# Fitting a nanobody to the strands of a bacterial GTPase

A site built from β-strands poses a mixed chemical problem: greasy side chains lie beside charged ones, and exposed backbone groups need hydrogen-bond partners. Here a nanobody faces such a site on an EF-Tu/IF-2/RF-3 family GTPase from *Timonella senegalensis*, possibly a single domain of the protein. All structures and outcomes come from comparing computed models, and none is measured.

Target sequence: MGWFTRRKAEAPTVPGVPFVFLVEDLFIITGRGQVFTGKVESGTIAVGQRVNVNVSGHNFPAVVSGLEKFAEKATAASAGEVVGVLLKGLDPEAVPRVTLGSDNYIDASAIKNIQITQA

Starting nanobody: QVQLVESGGGLVQAGGSLRLSCTASGRTSSINSMAWFRQAPGKEREFLATVFWSDGYTYYMDSVKGRFTISRDKGKNTVYLQMDSLKPEDTAVYYCTAKRPGQLQFIYWGQGTQVTVSS

Numbering is sequential along each chain, with no antibody scheme applied. Substitutions always belong to the binder, and each variant is built on and compared with the best design so far.

## CDR3 and the strand around target D25

We begin with K99R+Q105N in CDR3. Binder K99 forms a salt bridge with target D25 and lies against target F27, while binder Q105 has no lasting contact. Swapping in this pair is predicted to leave a much weaker binder. The model cannot place it reliably. Arginine keeps the charge, but its broad tip may fit poorly, although Q105N could also contribute.

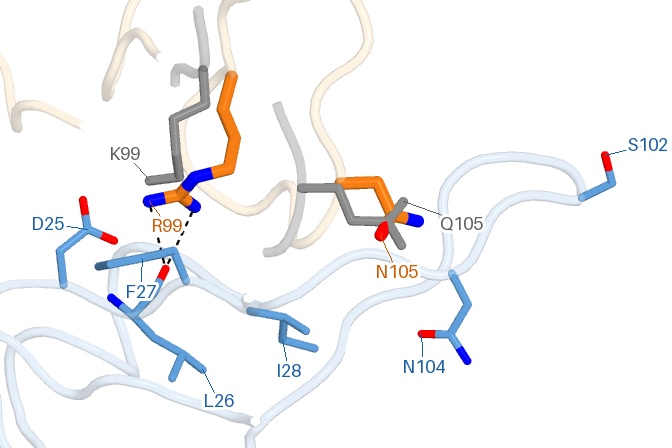
K99R+Q105N near target D25, F27 and N104, with old side chains gray, new ones orange and target residues blue. Dashes in these pictures mark polar contacts in a single prediction; some don't hold up in repeat predictions, and the text doesn't count them.

Consider F52W+G102A. Binder F52, in CDR2, covers target D25, F27 and T37, and the backbone of binder G102 hydrogen-bonds to target D25 and I106. Predicted binding worsens sharply, and no trustworthy complex emerges. Both substitutions add bulk near target D25, so either might crowd it.

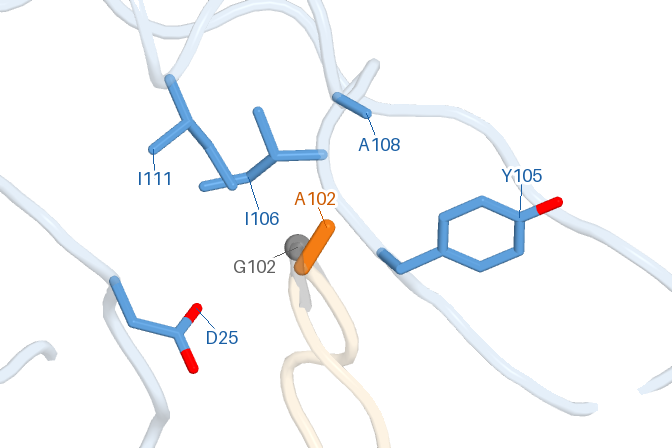
G102A with target D25, Y105 and I106.

L104F replaces a leucine that nestles among target L26, I28, R97 and I106 and pairs its backbone with target I28. Introduced alone, it severely compromises the expected affinity. The binding geometry becomes uncertain, suggesting that a rigid ring is hard to accommodate with the rest of this design unchanged.

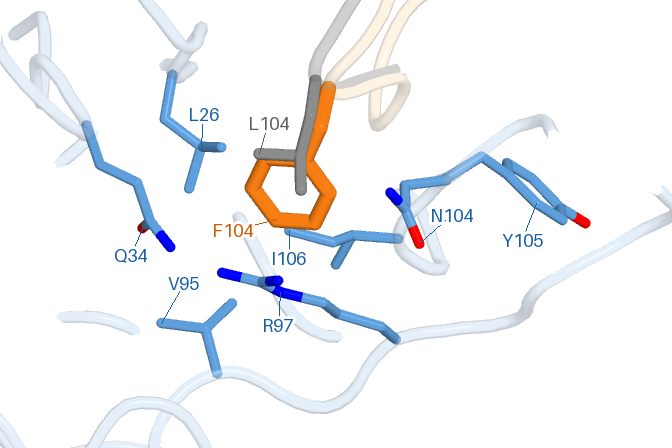
L104F, overlaid on the earlier design's pose, with target L26, R97 and I106.

Y59H+P101L+L104Y alters that leucine along with binder P101, which only grazes the target, and binder Y59, which contacts target F27, I29, V35 and E68 and hydrogen-bonds to target R32. For predicted binding, the combination is detrimental. With no dependable pose, we cannot apportion the loss.

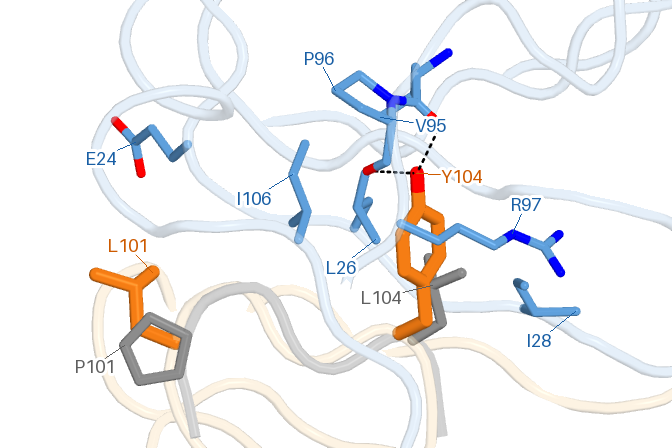
L104Y and P101L with target L26, I28, R97 and I106.

F52Y+L104M revisits the ring over target D25 and the leucine beside target I28. Benchmarked against the starting design, this variant ranks higher for predicted binding and is carried forward. Binder Y52 keeps the ring's packing and adds a hydrogen bond to target D25. Binder M104 retains the leucine's contacts, reaches target V95 and gains a backbone hydrogen bond with target N104. The added hydroxyl and the flexible chain are both plausible contributors, but their effects are not separated.

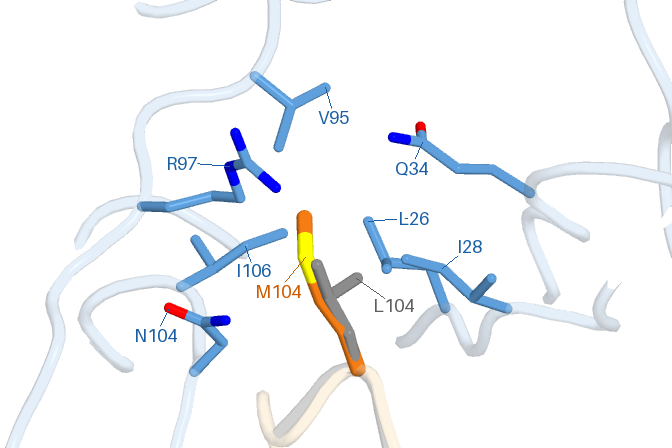
L104M with target L26, I28, V95 and N104.

## CDR2 and the CDR3 turn

D55Y+Y59S changes an aspartate close to the like-charged target E24, and a tyrosine resting on target F27, I29, V35, E68 and L86. Swapping these in is expected to weaken binding greatly. No reliable placement results. Serine probably leaves the hydrophobic patch uncovered, though the bulk added at binder position 55 may matter too.

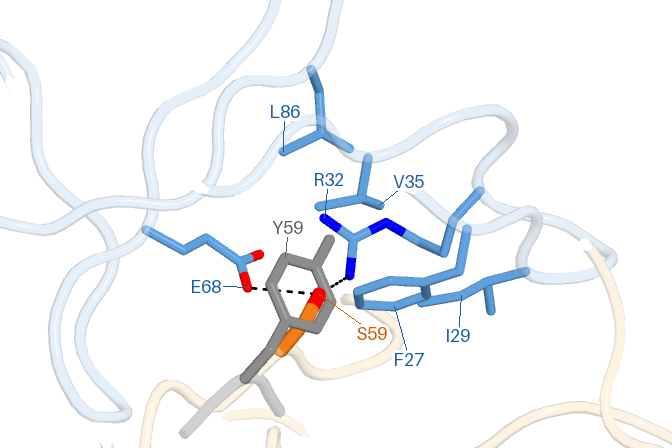
Y59S with target F27, I29, V35 and L86.

Consider P101L alone, at a proline that merely brushes target D25. It worsens computed binding substantially and leaves the pose unresolved. So light a contact does not explain the loss. Proline restricts the backbone and may help hold CDR3 in shape in this design.

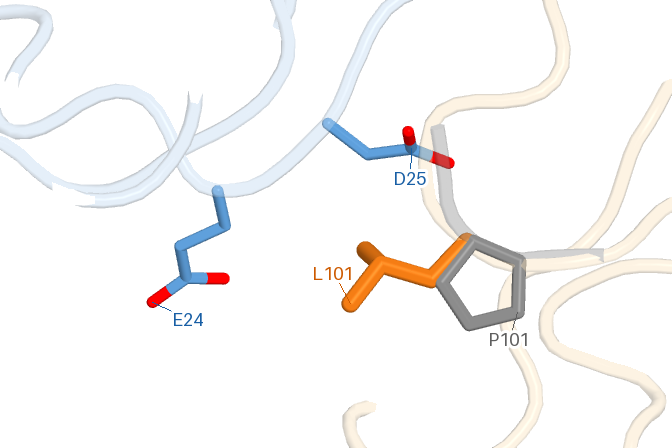
P101L with target E24 and D25.

Next door, G102D replaces the glycine whose backbone bonds to target D25 and I106. The predicted affinity is badly compromised, and the complex cannot be modelled with confidence. Aspartate could repel target D25, but the earlier alanine-containing variant also suffered, so any side chain may crowd or strain this turn.

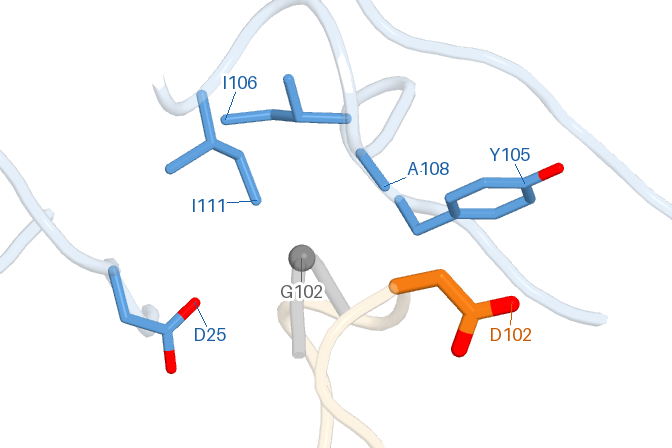
G102D, overlaid on the earlier design's pose, with target D25 and I106.

Y57W enlarges a CDR2 ring that touches target T37, K69, F70, V82 and V83 and hydrogen-bonds to the backbone of target E68 and G84. For predicted binding, it is beneficial, and it joins F52Y+L104M in the best design so far. Binder W57 gives up target K69 and the bond to G84, but keeps the bond to E68 and now packs against target F27 and G84. The larger indole probably covers this surface more fully while still donating a hydrogen bond.

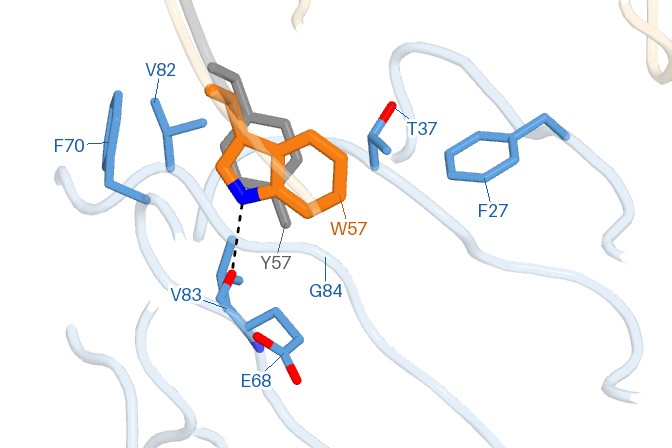
Y57W with target F27, T37, E68, F70 and V82.

## The pocket at target I28 and the face around target F27

P101L+M104F changes the proline skimming target D25 and A108, and the methionine among target L26, I28, R97 and I106. Against the best design so far, this variant ranks far lower for predicted binding. It has no credible pose. Leucine at 101 and phenylalanine at 104 were each unfavorable alone, and evidently do not compensate for each other here.

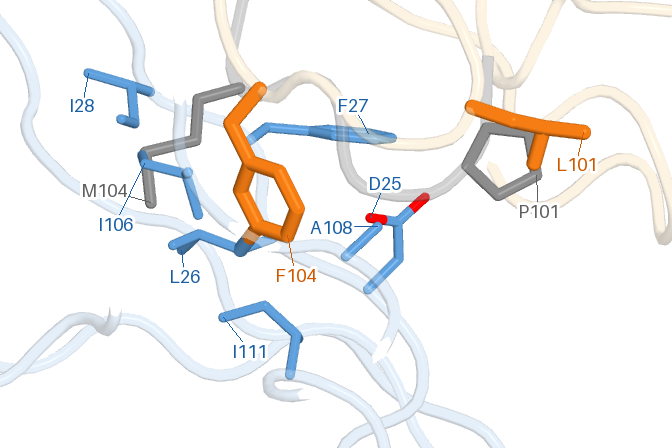
M104F and P101L with target D25, L26, I28 and I106.

N32W+M104I+I107H alters the same methionine, a CDR1 asparagine hydrogen-bonded to target D25, and an isoleucine just touching target D103. Swapping in all three is predicted to give a far weaker binder. Its placement is uncertain. Losing the asparagine's bond or branching the chain near the backbone at binder position 104 could each be responsible.

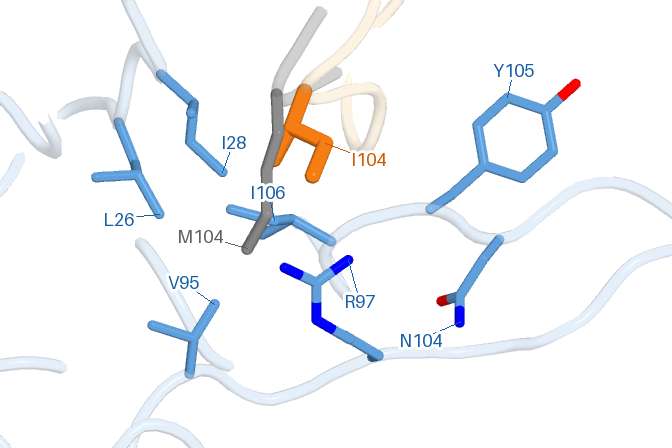
M104I with target L26, I28, R97 and I106.

Consider Y52R+Q105S+F106K. Binder Y52 bonds to target D25, binder Y52 and F106 both lean on target F27, and binder Q105 grazes target D103 and N104. Modelled binding drops steeply, with no settled pose. A likely cause is that charged chains replace the rings around a hydrophobic target residue.

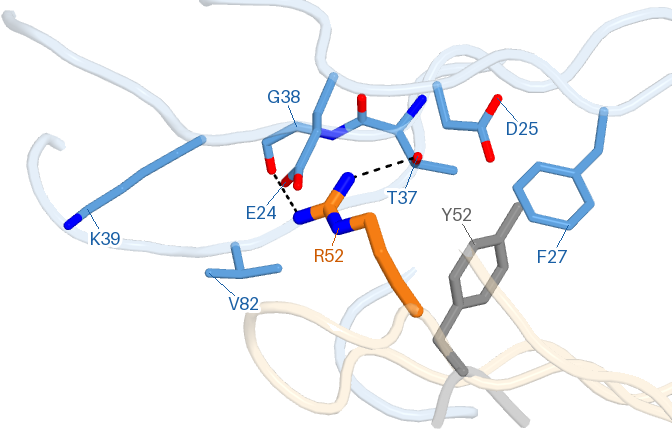
Y52R with target D25, F27 and T37.

W53L+Y59F+F106Y changes three aromatic residues. Binder W53 has no persistent contact, Y59 lies on target F27, I29, E68 and L86 and bonds to target R32, and F106 touches target F27. Introduced together, they improve the predicted affinity, and all three are retained. Binder L53 remains clear of the target, while F59 and Y106 preserve the packing without the bond to target R32. Elsewhere, binder W57 gains contact with target E68, and binder K99 bonds to the backbone of target L26. The interface may settle more snugly, but no single substitution can be credited.

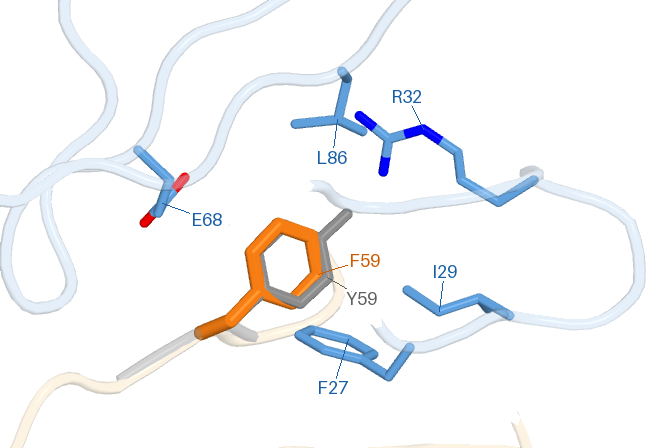
Y59F with target F27, I29, R32 and L86.

T58N+Y106H replaces a threonine hydrogen-bonded to the backbone of target A71 and the tyrosine against target F27. For computed binding, this pair is detrimental. Binder N58 keeps those bonds and adds packing on target F70 and A71, but binder H106 and F59 both lose target F27, and W57 loses its packing on target E68. Poorer coverage of target F27 is a plausible explanation.

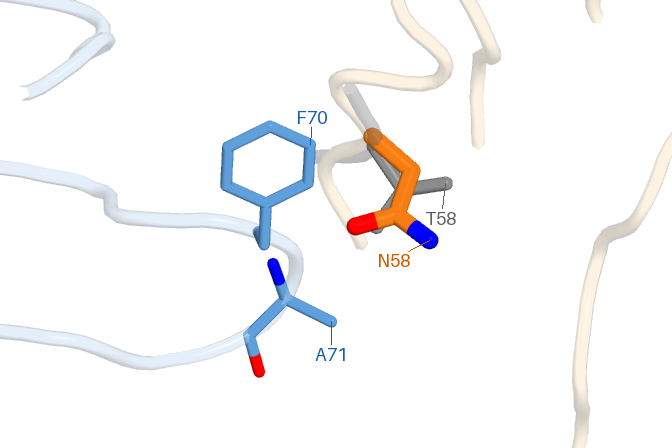
T58N with target F70 and A71.

T50R+Y52D+R100T changes binder T50, which touches target F27, binder Y52, which spans target D25, F27 and T37, and binder R100, which skims target L100. Benchmarked against the best design so far, it ranks much lower for predicted binding. No convincing complex forms in the model. Charge beside target F27 and an acid facing target D25 both look unfavorable.

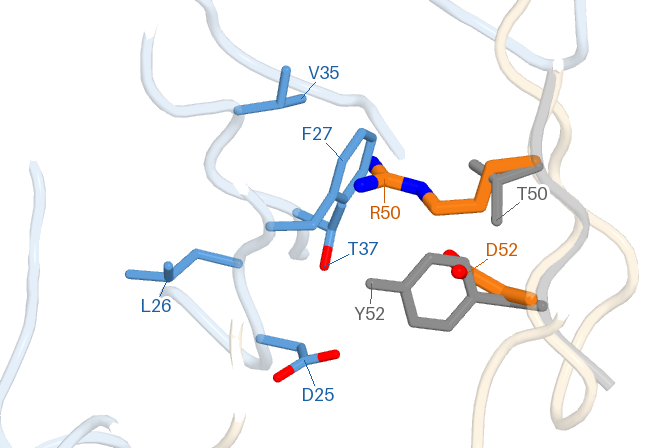
Y52D and T50R, overlaid on the earlier design's pose, with target D25, F27 and T37.

## CDR2 together with binder position 104

D55S+P101L+M104F alters an aspartate grazing target F70 and V82, the proline near target D25, and the methionine, which now also touches target Q34. Swapping in this set is predicted to leave an about equally good binder, and it is not carried forward. Binder L101 packs on target D25 and A108, and binder F104 reaches target V95, N104 and Y105, while binder F59 loses target F27.

The same CDR3 pair was strongly unfavorable earlier, so its cost depends on context. D55S or the intervening W53L+Y59F+F106Y may make it tolerable, but the contacts do not show how.

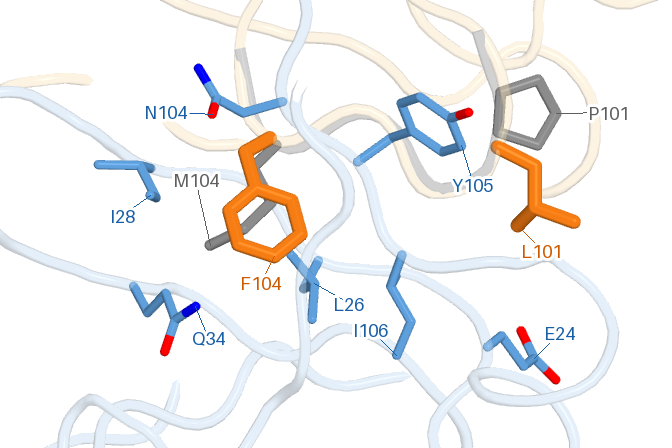
M104F and P101L with target L26, I28, N104 and Y105.

Consider D55Y+M104V, at that same peripheral aspartate and pocket methionine. Expected binding worsens greatly. Binder Y55 makes only glancing contact, binder V104 no longer reaches target Q34 or R97, and binder K99 loses its bond to target L26. Valine is probably too short, although D55Y has now appeared in two poor variants and may share the cost.

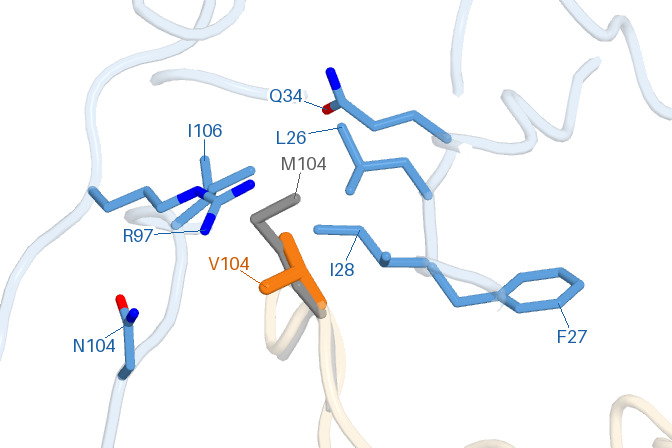
M104V with target L26, I28, Q34 and R97.

W57F+M104L changes that methionine and the tryptophan that stretches from target F27 to F70 and bonds to the backbone of target E68. With these introduced, the predicted affinity is heavily compromised. Binder F57 loses the hydrogen bond and its packing on target F27 and E68, and binder Y52 also slips off target F27. Binder L104 keeps most pocket contacts, which points to the smaller ring without proving it responsible.

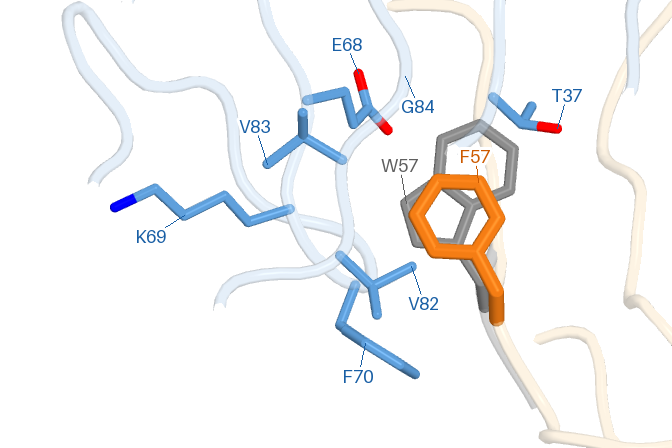
W57F with target T37, E68, F70 and V82.

## What the target wants

The best design overall carries F52Y+W53L+Y57W+Y59F+L104M+F106Y. It is predicted to bind far better than the start, although its modelled interface is only moderately confident.

Final nanobody: QVQLVESGGGLVQAGGSLRLSCTASGRTSSINSMAWFRQAPGKEREFLATVYLSDGWTFYMDSVKGRFTISRDKGKNTVYLQMDSLKPEDTAVYYCTAKRPGQMQYIYWGQGTQVTVSS

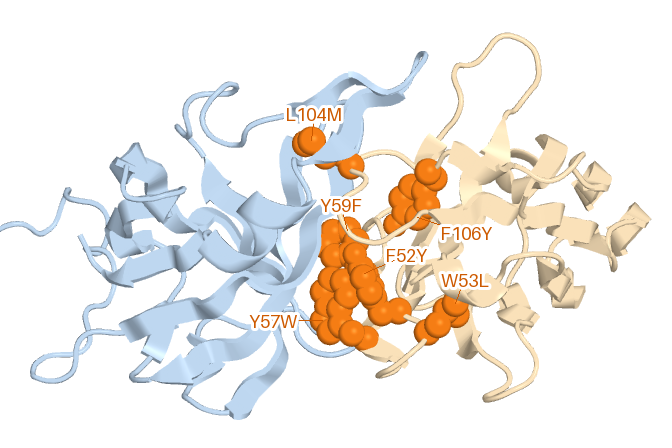
The final complex, with the target pale blue, the binder pale orange and side chains that differ from the start as orange spheres.

The predictions favor an aromatic enclosure around target F27. On the binder, that means tyrosine at 52, tryptophan at 57 and phenylalanine or tyrosine at 59 and 106. Tyrosine 52 and tryptophan 57 combine packing with hydrogen bonds, to target D25 and the backbone of target E68 respectively.

They also favor keeping binder N32, K99 and G102 as partners for target D25. Binder position 104 needs a hydrophobic chain that reaches into the pocket by target L26, I28 and I106, with methionine present in the best design. Binder D62 and K65 supply salt bridges to target K73 and E68, though neither was varied.

The changes to avoid, according to these models, are charged or small polar replacements for the rings around target F27, a side chain at binder position 102, and probably β-branched residues at 104. Leucine at 101 and phenylalanine at 104 are risky, being tolerated in only one combination and with no predicted gain.